# Minibinder interface with Delta(6)-protoilludene synthase

The target was Delta(6)-protoilludene synthase STEHIDRAFT_73029.

Target sequence: MAVATSVATPVPTPAYSAGRAPAKEKKIYLPDTLAEWPWPRAINPHYAEAKEESQAWAASFNAFSPKAQHAFNRCDFNLLASLAYPLATKHGCRSGCDLMNLFFVIDEYSDIAPVEEVRQQKDIVMDALRNPHKPRPEGEWVGGEVARQFWALTITNASAQSQKHFIETFDEYLDSVVQQAEDRSESRIRDIQSYIDVRRNTIGAKPSFALLELDMDLPDEVLAHPTIQSLSLATIDMLCLGNDIVSYNLEQARGDASHNIITIVMNELNLDVNGAMRWVGDFHKQLEKQFFEAFNNLPKWGNAELDAQIAVYCDGLGNWVRANDQWSFESERYFGARGLEIMETKTLAMMPIQRTEALGPQLVDDSIL

Starting binder sequence: MKKIDEKELFEYLDYLLRRKLFFLRYKFPNLDDATLFKKLIKYIFENFEEIEVIFRRLKKRRKDDDDE

Predicted structure:
């Protein structure tokens, strides 16, 4: 063997270089929540066009630094919308994309703001939604103009009932965002039931369901029917649990898992992470049964036009559960580039504690999962 | 009822029938596939007007896209 010649020592690579094993071997085992879910992946055929337009639109507001905007784009909330509204028109798909991007802008700003600022954010957004043609004041928080433009586009082809339901449920959503800020300011850790009550609105599902009815005329008494309420509530709760399952590892690493069902179950029931994951998986199975029983017993009004709209709406609820789960693994938001691998194995390494950066999303270091 | 495009018909039927068949199996887990298929056909006949409206509404969405 030739003696190796003296080679200038390369600069050491950073600690999180690709291919390096995690320093901690603890594993998280995700429950397979949708193993028996009969809605397969479906995607709106307008996804590529809607993504191009809505991503450029969202970036045009300069809501985030260039670094945070890059990470924002890798989260691909347009994919979430396109999976959630696979049968929507081009207008409906684009409206869904803009809505998902609006939710994320609100979420990123409200997560770090003091309570009174979050209340002002709510007032600004609700004014913009109620007055989508009124120019926004100069110097106003950017979320107002984002909300205004989203809604101005959406209402060009939205039924009166869908508009009413959207405004009502978005107001409820923002009330819950204020409540979340209040909990944060008080370092409140809720019990399981109290958490679920608040989370049902902070997930943003109810205003998202209003976009299922853009071309419909669903009376309030139909949506209030106990079976349809049971169906929609099961859907909302599965979305909450599903999101919290996939987001837990990142949130615990960043020190902001206090508003996550996994943390709450660990605390209330004195379980470790994987015990809580199993408990939440079992709860999800109960919600699936509730959904299936309601879906198999949907009421009929005896009017084919109304009954058809109800059938399409309720099918959209089932699809929403698949869409959120699929997006969670396909996007880079929670697992970086390893999401599809982790979706199959349901196994990931627990991330070490990380410093939390400023406003906006950050890329996930998937080499340590 | 207007003339149905064959591709749209099969897309709609796939959309509707996969879920309905699943829910029939959920309700009747011990029945064989032939019997479940007969129940699916009965469902289609009993709900034909509603199913036609569903297809017409989905077709309208596609027409609206073409007009854009």
């Amino acid at each position: 063997m030739a003696v190796a010649t003296s080679v200038a020592t390369p600069v050491p690579t950073p600690a999180y270089s690709a291919g390096r094993a995690p320093a901690k071997e603890k594993k998280i085992y995700l429950p397979d929540t949708l193993a028996e879910w009969p809605w397969p992946r479906a995607i709106n055929p307008h996804y590529a066009e809607a993504k191009e337009e809505s991503q450029a639109w969202a970036a045009s507001f300069n809501a985030f630094s260039p670094k945070a905007q890059h990470a924002f784009n890798r989260c691909d909330f347009n994919l979430l919308a396109s999976l959630a509204y696979p049968l929507a028109t081009k207008h409906g798909c684009r409206s869904g994309c803009d809505l998902m991007n609006l939710f994320f802008v609100i979420d990123e700003y409200s997560d770090i703001a003091p309570v009174e600022e979050v209340r002002q954010q709510k007032d600004i957004v609700m004014d913009a939604l109620r007055n989508p043609h009124k120019p926004r004041p100069e110097g106003e928080w950017v979320g107002g103009e984002v909300a205004r433009q989203f809604w101005a586009l959406t209402i060009t082809n939205a039924s009166a009932q869908s508009q009413k339901h959207f405004i009502e449920t978005f107001d409820e959503y923002l009330d819950s965002v204020v409540q979340q800020a209040e909990d944060r300011s008080e370092s409140r850790i809720r019990d399981i039931q109290s958490y679920i009550d608040v989370r049902r609105n902070t997930i943003g599902a109810k205003p998202s369901f209003a976009l299922l009815e853009l071309d419909m005329d669903l009376p309030d008494e139909v949506l209030a029917h106990p079976t349809i309420q049971s169906l929609s509530l099961a859907t909302i709760d599965m979305l909450c649990l599903g999101n919290d399952i996939v987001s837990y590892n990142l949130e615990q690493a960043r020190g902001d898992a206090s508003h996550n069902i996994i943390t709450i179950v660990m605390n209330e029931l004195n379980l470790d992470v994987n015990g809580a994951m199993r408990w939440v998986g079992d709860f999800h199975k109960q919600l699936e049964k509730q959904f299936f029983e309601a879906f198999n017993n949907l009421p009929k009004w005896g009017n084919a036009e109304l009954d058809a709209q109800i059938a399409v709406y309720c099918d959209g609820l089932g699809n929403w559960v698949r869409a959120n789960d699929q997006w969670s693994f396909e996007s880079e938001r929670y697992f970086g580039a390893r999401g599809l691998e982790i979706m199959e194995t349901k196994t990931l390494a627990m991330m070490p504690i990380q410093r939390t950066e400023a406003l906006g999303p950050q890329l996930v270091d998937d080499s340590i999962l | 009822m207007k003339k149905i495009d064959e591709k749209e018909l099969f897309e709609y039927l796939d959309y509707l029938l996969r879920r309905k068949l699943f829910f029939l199996r959920y309700k009747f887990p011990n029945l064989d596939d032939a019997t479940l298929f007969k129940k699916l056909i009965k469902y289609i006949f009993e709900n034909f007007e509603e199913i036609e409206v569903i297809f017409r509404r989905l077709k309208k969405r596609r027409k609206d896209d073409d007009d854009e």

All structures and binding outcomes here are computed predictions, with no experiment behind them.

## Binder helix 2 and the target helix around Ala308

In trial 1, the p.Glu50Ile/p.Arg57Phe variant showed essentially unchanged predicted binding. Binder Ile50 still lay against target Asp307 and Ala308, giving up a salt bridge to Lys300 but escaping a like-charge clash with Asp307. Binder Phe57 traded arginine's bonds to target Glu305 and the Asp215 backbone for wider packing that reached Met216 and Val312. Gains and losses may have cancelled, and the starting design remained the parent sequence.

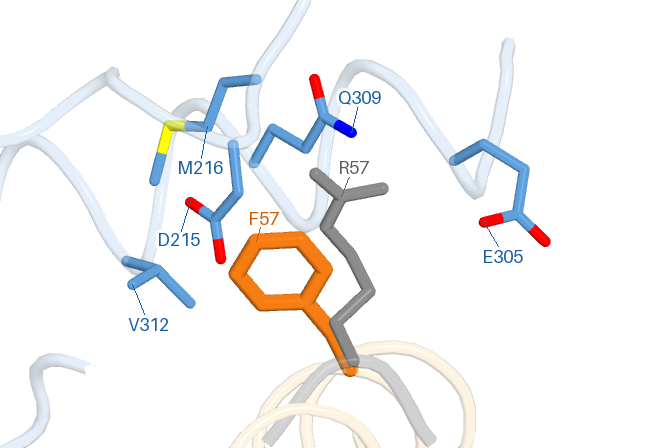
The p.Arg57Phe site near target Asp215, Met216, Glu305, Gln309 and Val312, with the old side chain gray, the new one orange and target residues blue. Dashes in these pictures mark polar contacts in a single prediction; the description keeps to bonds found in a majority of the models.

With p.Val53Ile/p.Glu68Ala in trial 2, the binder appeared in the model to bind about as tightly. Binder Ile53 met the same target residues as valine had: Ala304, Glu305 and Ala308. Alanine at the binder's C-terminus lost the salt bridge to target Lys90, suggesting that this pairing from a loop contributed little. Neither substitution was kept.

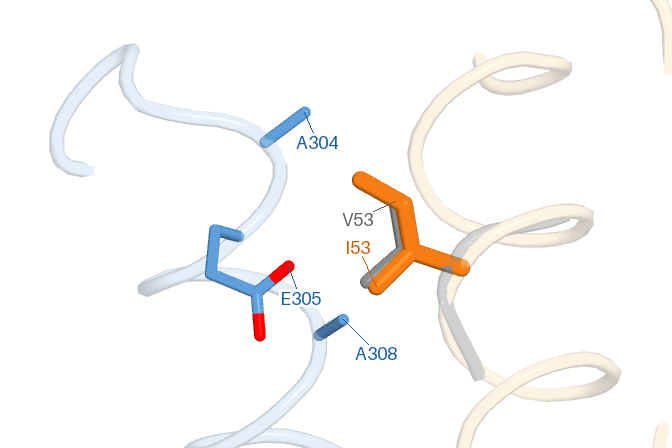
The p.Val53Ile site beside target Ala304, Glu305 and Ala308.

## Contacts around target Asp315 and Asp215

In trial 3, predicted binding by the p.Arg19Tyr/p.Asp65Glu variant trailed that of the parent sequence. Tyr19, in binder helix 1, still rested on target Pro38 and Trp39 but could not replace arginine's salt bridge to Asp315. The longer Glu65, in binder helix 2, lost the hydrogen bond to target His46 and the packing against Lys90. Either loss could explain the decline, and the pair was dropped.

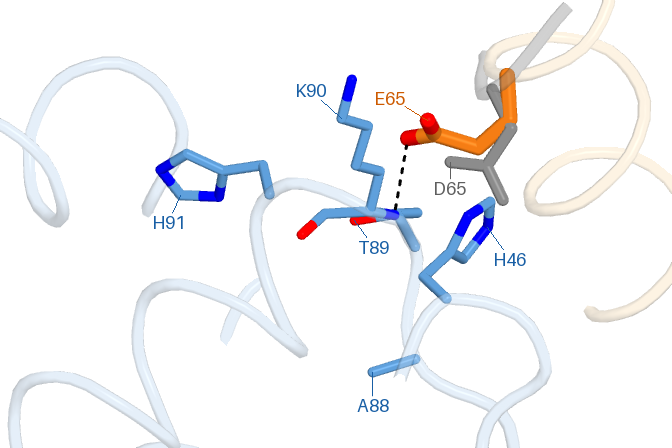
The p.Asp65Glu site with target His46, Thr89 and Lys90.

In trial 4, grafting p.Phe23Met/p.Ile54Leu/p.Arg57Lys/p.Arg61Glu onto the parent sequence greatly loosened its predicted grip. Binder Met23 and Leu54 retained most of the earlier packing, while Lys57 exchanged arginine's contacts for a salt bridge to target Asp215. Binder Glu61 put a negative charge beside that same aspartate, where arginine had formed a salt bridge. This repulsion was a likely contributor, though it was not isolated, and the variant was discarded.

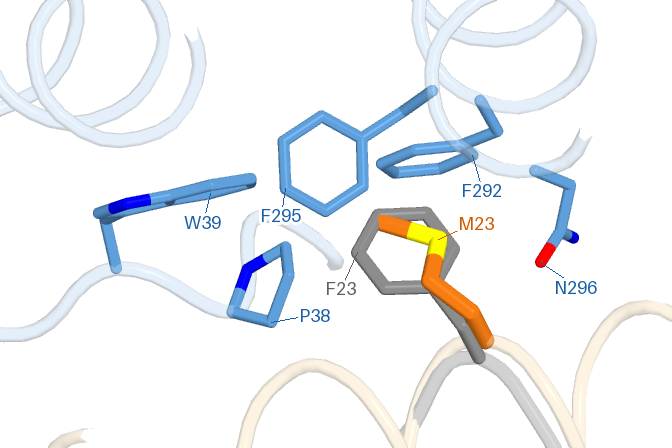
The p.Phe23Met site among target Pro38, Trp39, Phe292, Phe295 and Asn296.

In trial 5, the p.Arg19His/p.Glu49Gly/p.Arg56Phe/p.Arg57Glu variant showed much poorer predicted binding. Binder His19 hydrogen-bonded to the target Pro38 backbone but lost the bridge to Asp315. Binder Phe56 and Glu57 came away from the target, where both arginines had paired with Glu305. Binder Gly49, a poor helix former, only grazed target Ala304. Stripping positive charge from opposite these acidic residues probably hurt, and nothing was carried forward.

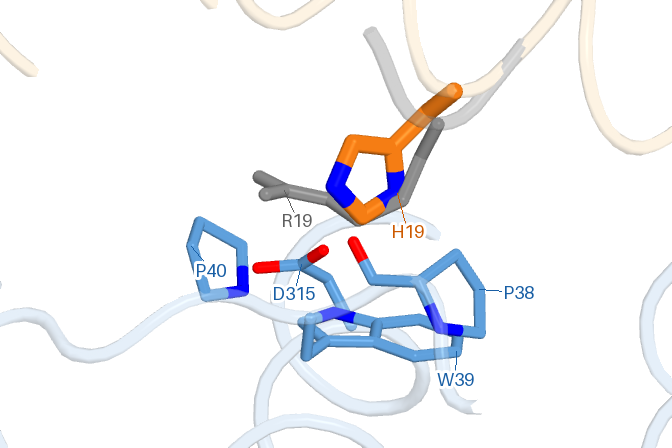
The p.Arg19His site near target Pro38, Trp39 and Asp315.

With p.Arg19Lys/p.Glu50Leu/p.Leu58Phe/p.Arg61Tyr in trial 6, the binder was predicted to bind less tightly. Binder Lys19 preserved the bridge to target Asp315 but no longer reached Pro38, and Leu50 gave up the bridge to Lys300. Binder Phe58 and Tyr61 both leaned on target Leu87, with the tyrosine offering Asp215 a hydrogen bond in place of a salt bridge. Binder Val53 and Ile54 also lost some packing, so the bulkier rings may have shifted helix 2. The parent sequence was retained.

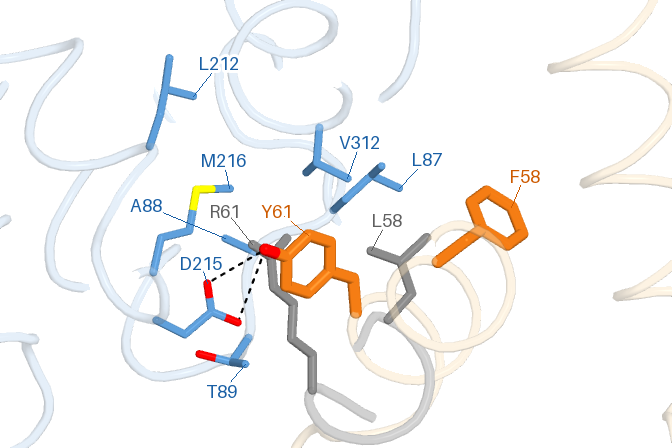
The p.Arg61Tyr and p.Leu58Phe sites near target Leu87, Thr89 and Asp215.

## The target Phe292 patch and the length of binder helix 2

In trial 7, predicted binding by the p.Phe23Leu/p.Tyr26Phe/p.Glu50Ile/p.Arg61Lys variant surpassed that of the parent sequence. The smaller binder Leu23 left target Pro38 and Trp39 but stayed on Phe292 and Phe295, and its backbone hydrogen-bonded to Asn296. Binder Phe26 extended from target Phe292 to Lys289 and Glu293, whose side-chain stems offer nonpolar surface.

On helix 2, binder Ile50 lay against target Lys300, Asp307 and Ala308 without glutamate's repulsion, and Lys61 preserved the bridge to Asp215. Better nonpolar fit with that charge pair intact was a plausible explanation, though no single substitution could be credited. This variant became the parent sequence.

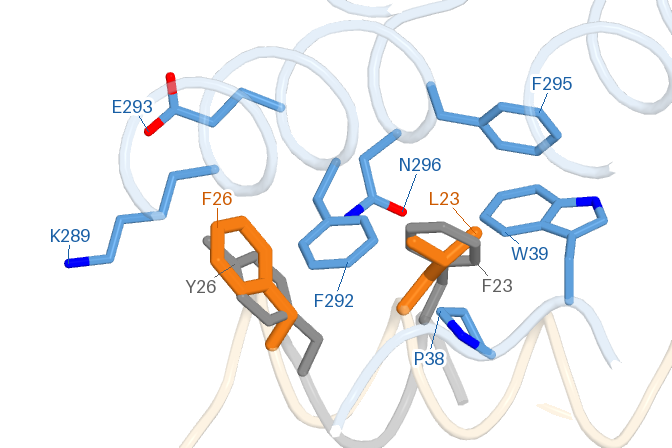
The p.Phe23Leu and p.Tyr26Phe sites against target Lys289, Phe292, Glu293, Phe295 and Asn296.

In trial 8, grafting p.Arg57Phe/p.Asp65Glu onto the new parent sequence sharply weakened its modelled grip. Binder Arg57 had held target Asp215 through a salt bridge and a backbone hydrogen bond, and had touched Gln309. Phenylalanine merely rested against Asp215, without the wider packing seen in trial 1, so its effect may depend on its neighbors. Binder Glu65 kept its hydrogen bonds but lost packing with target His46 and Lys90. Both substitutions were dropped.

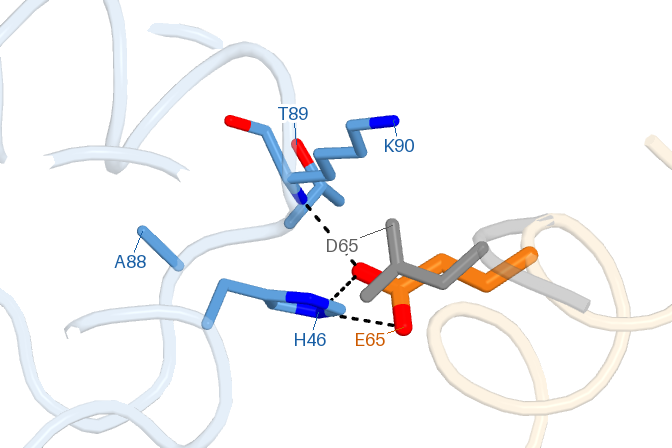
The p.Asp65Glu site beside target His46, Ala88, Thr89 and Lys90.

In trial 9, the p.Glu49Trp/p.Ile50Asn variant showed far poorer predicted binding. Binder Trp49 lost glutamate's contact with target Ala304 and found no replacement. Binder Asn50 only brushed the target, abandoning isoleucine's seat on Asp307 and Ala308. A short polar side chain probably covered this surface badly, although the tryptophan may have shared the blame. The variant was set aside.

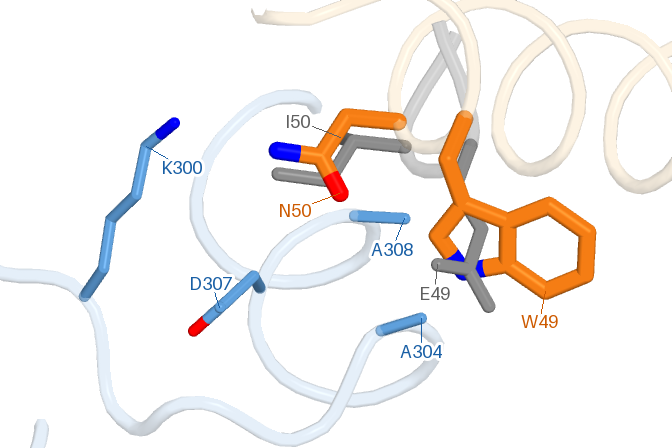
The p.Ile50Asn and p.Glu49Trp sites opposite target Lys300, Ala304, Asp307 and Ala308.

With p.Tyr43Trp/p.Asp64Lys in trial 10, the binder was expected to bind about as tightly. Binder position 43 stayed clear of the target with either ring. Binder Lys64 gained a hydrogen bond to target Asn157, where aspartate had had no lasting partner, while Leu58 slipped off target Leu87. The new bond brought no evident net benefit, and the parent sequence stood.

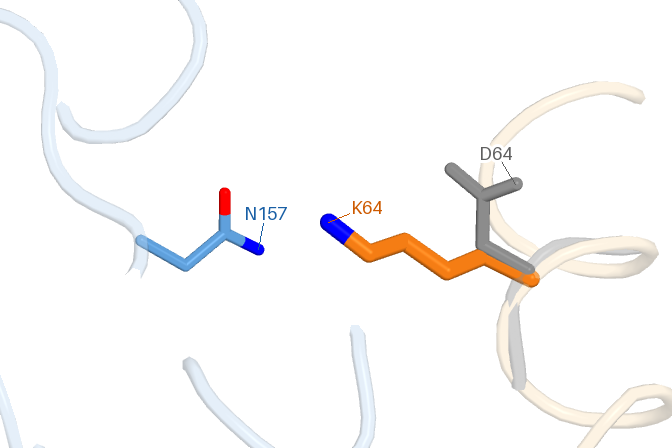
The p.Asp64Lys site near target Asn157.

## The target Pro86–Leu87 loop and the length of binder helix 1

In trial 11, computed binding by the p.Glu8Arg/p.Arg62Tyr variant exceeded that of the parent sequence. Binder Glu8 had not engaged the target, whereas the longer arginine lay against Pro45 and hydrogen-bonded to the Pro86 backbone. Binder position 62 made only glancing contact before and after. Further along helix 1, binder Tyr12 took over from Tyr15 in hydrogen-bonding to target Asp315, and also met Leu87. The contacts pointed to Arg8 as a new anchor, though the substitutions were not separated. Both entered the parent sequence.

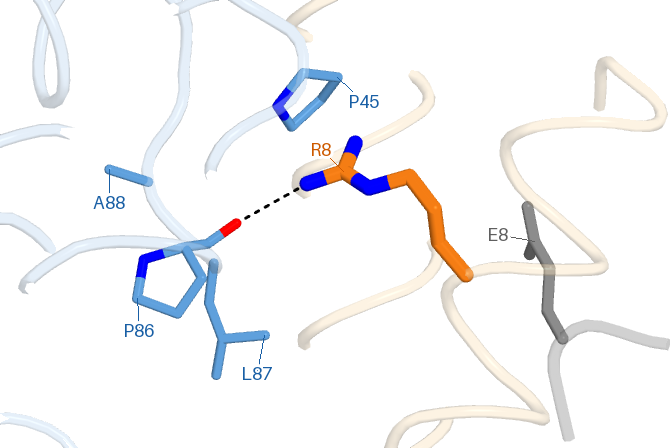
The p.Glu8Arg site near target Pro45, Pro86 and Leu87, with the old binder laid onto the new pose.

In trial 12, grafting p.Phe26Asp/p.Phe37Leu onto the parent sequence loosened its predicted grip. Binder Asp26 scarcely reached target Phe292, where the ring had also covered Lys289 and Glu293, and binder Leu23 lost its backbone bond to target Asn296. Binder position 37 was outside the interface in both forms. Lost ring packing was the more direct explanation, although an effect of Leu37 on the binder's fold remained possible. Neither was kept.

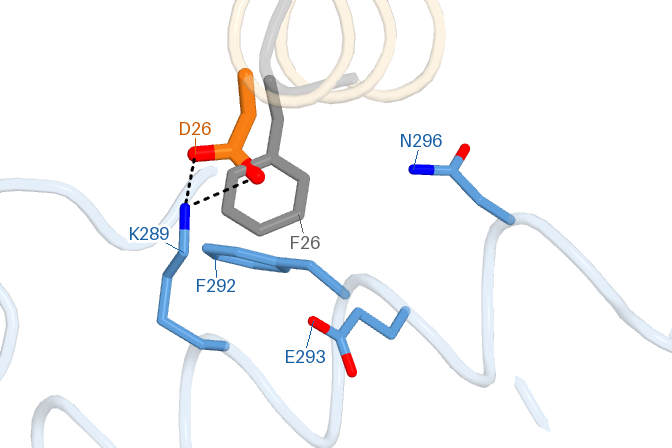
The p.Phe26Asp site facing target Lys289, Phe292 and Glu293.

In trial 13, the p.Arg8Glu/p.Glu68Gln variant showed poorer predicted binding. Glutamate at binder position 8 let go of target Pro45 and Pro86, and binder Tyr12 and Leu16 lost packing against target Asp315. Binder Gln68 lost the bridge to target Lys90. Since that bridge had seemed dispensable in trial 2, the loss of Arg8 was the likelier cause. The parent sequence was retained.

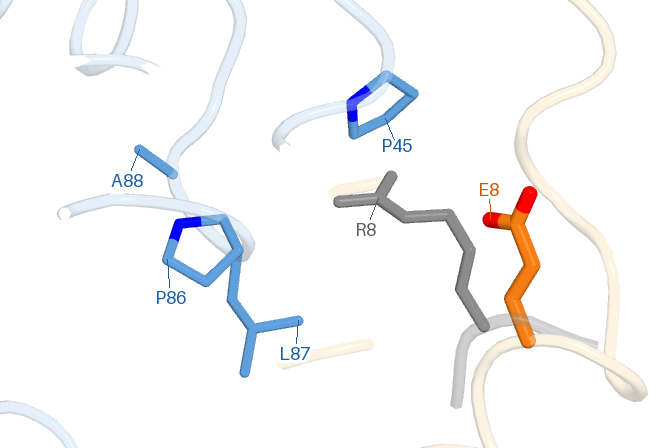
The p.Arg8Glu site beside target Pro45, Pro86 and Leu87.

With p.Asp14Ala/p.Tyr62Trp in trial 14, the modelled binder appeared to bind about as tightly. Binder position 14 remained away from the target. Binder Trp62 settled against target Leu87 and hydrogen-bonded to its backbone, where tyrosine had only skimmed it, while binder Tyr12 lost packing against target Asp315. The added contacts did not yield a better prediction, and the pair was not adopted.

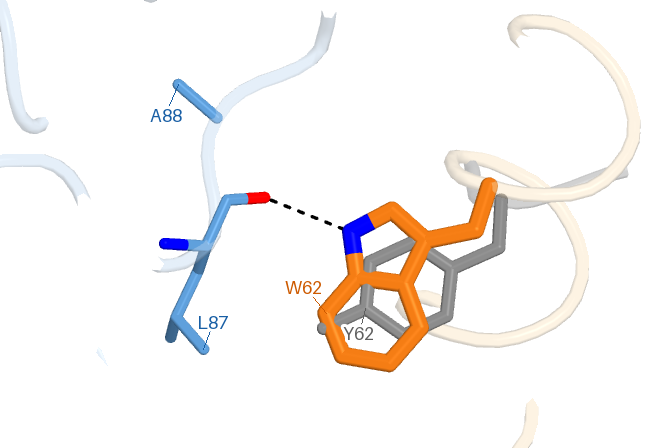
The p.Tyr62Trp site next to target Leu87 and Ala88.

In trial 15, predicted binding by the p.Leu23Gln/p.Phe26Tyr/p.Arg57Tyr/p.Lys61His variant fell far behind that of the parent sequence. The variant could not be placed reliably on the target, so its contacts could not be read. It had made both binder positions facing target Phe292 more polar and removed both positive charges near Asp215. Disturbing the two regions at once may have caused the decline, and the variant was discarded.

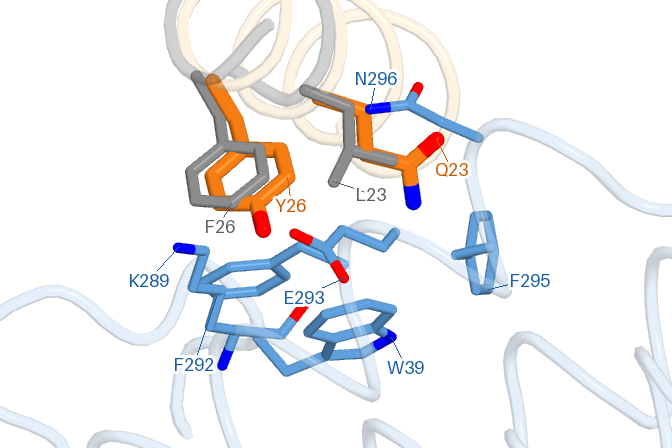
The p.Phe26Tyr and p.Leu23Gln sites near target Lys289, Phe292, Glu293 and Phe295, with the variant laid onto the earlier design's pose.

In trial 16, grafting p.Arg8Lys/p.Phe26Tyr onto the parent sequence weakened its expected grip. Binder Lys8 did not reproduce arginine's contacts with target Pro45 and Pro86, and binder Tyr12 and Leu16 withdrew from target Asp315. Positive charge alone therefore seemed insufficient, perhaps because arginine's reach and flat guanidinium group mattered. Binder Tyr26 kept target Lys289 and Phe292 but lost Glu293, which may also have counted. Both substitutions were dropped.

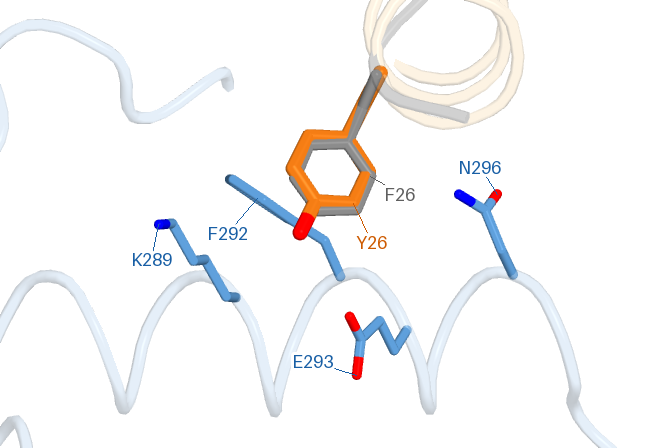
The p.Phe26Tyr site against target Lys289, Phe292 and Glu293.

In trial 17, the p.Arg8Thr/p.Phe22Asn variant showed much poorer predicted binding. Binder Thr8 fell short of the target, and Tyr12 and Leu16 again parted from target Asp315. Binder Phe22 had spanned target Pro38 and Phe292, whereas asparagine hydrogen-bonded to the Pro38 backbone and left Phe292. The drop was larger than with the other Arg8 replacements, suggesting an added cost from losing the ring. The parent sequence stayed unchanged.

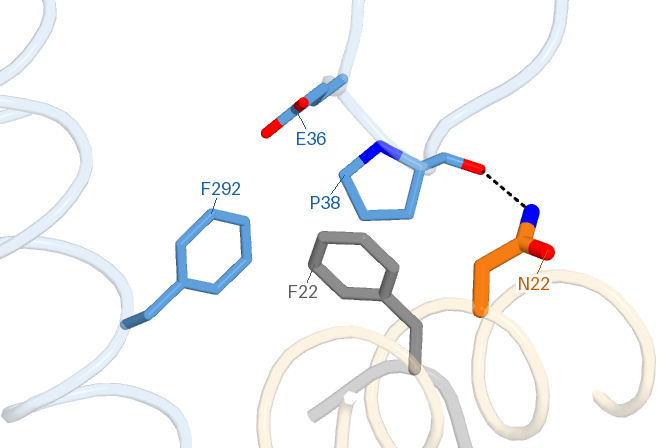
The p.Phe22Asn site near target Glu36, Pro38 and Phe292.

## The interface as a whole

The best design came from trial 11 and carried p.Glu8Arg/p.Phe23Leu/p.Tyr26Phe/p.Glu50Ile/p.Arg61Lys/p.Arg62Tyr. It was predicted to bind far better than the starting design, with a confidently modelled interface.

Final binder sequence: MKKIDEKRLFEYLDYLLRRKLFLLRFKFPNLDDATLFKKLIKYIFENFEIIEVIFRRLKKKYKDDDDE

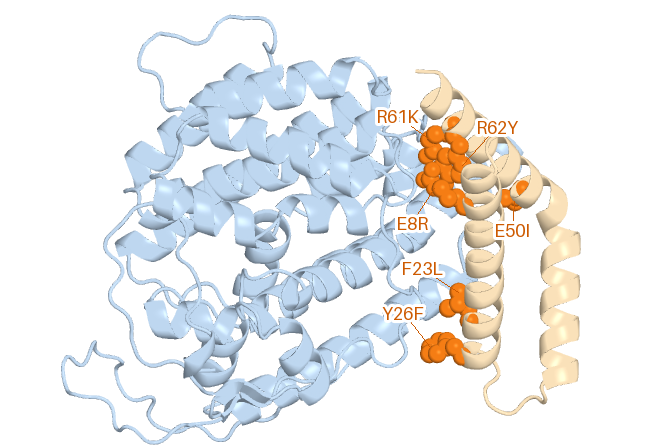
The final complex, with the target pale blue, the binder pale orange and side chains that differ from the start shown as orange spheres.

On binder helix 1, the predictions favored arginine at position 8, reaching target Pro45 and Pro86, with Tyr12 and Arg19 engaging target Asp315. They also favored a nonpolar cluster of binder Phe22, Leu23 and Phe26 around target Phe292.

On binder helix 2, they favored aliphatic side chains at positions 50, 53 and 54 over target Ala308, and positive ones at 56, 57 and 61 facing target Glu305 and Asp215. Aspartate at binder position 65 suited target His46 and Lys90. Binder positions 14, 43, 62, 64 and 68 appeared tolerant of the changes tried.

Because substitutions always came in groups, these preferences remain inferences. The predictions argued against replacing binder Arg8 or Arg19, placing polar residues at 22, 23, 26 or 50, lengthening Asp65 to glutamate, or putting acidic side chains at 57 or 61, opposite the target's own negative charges.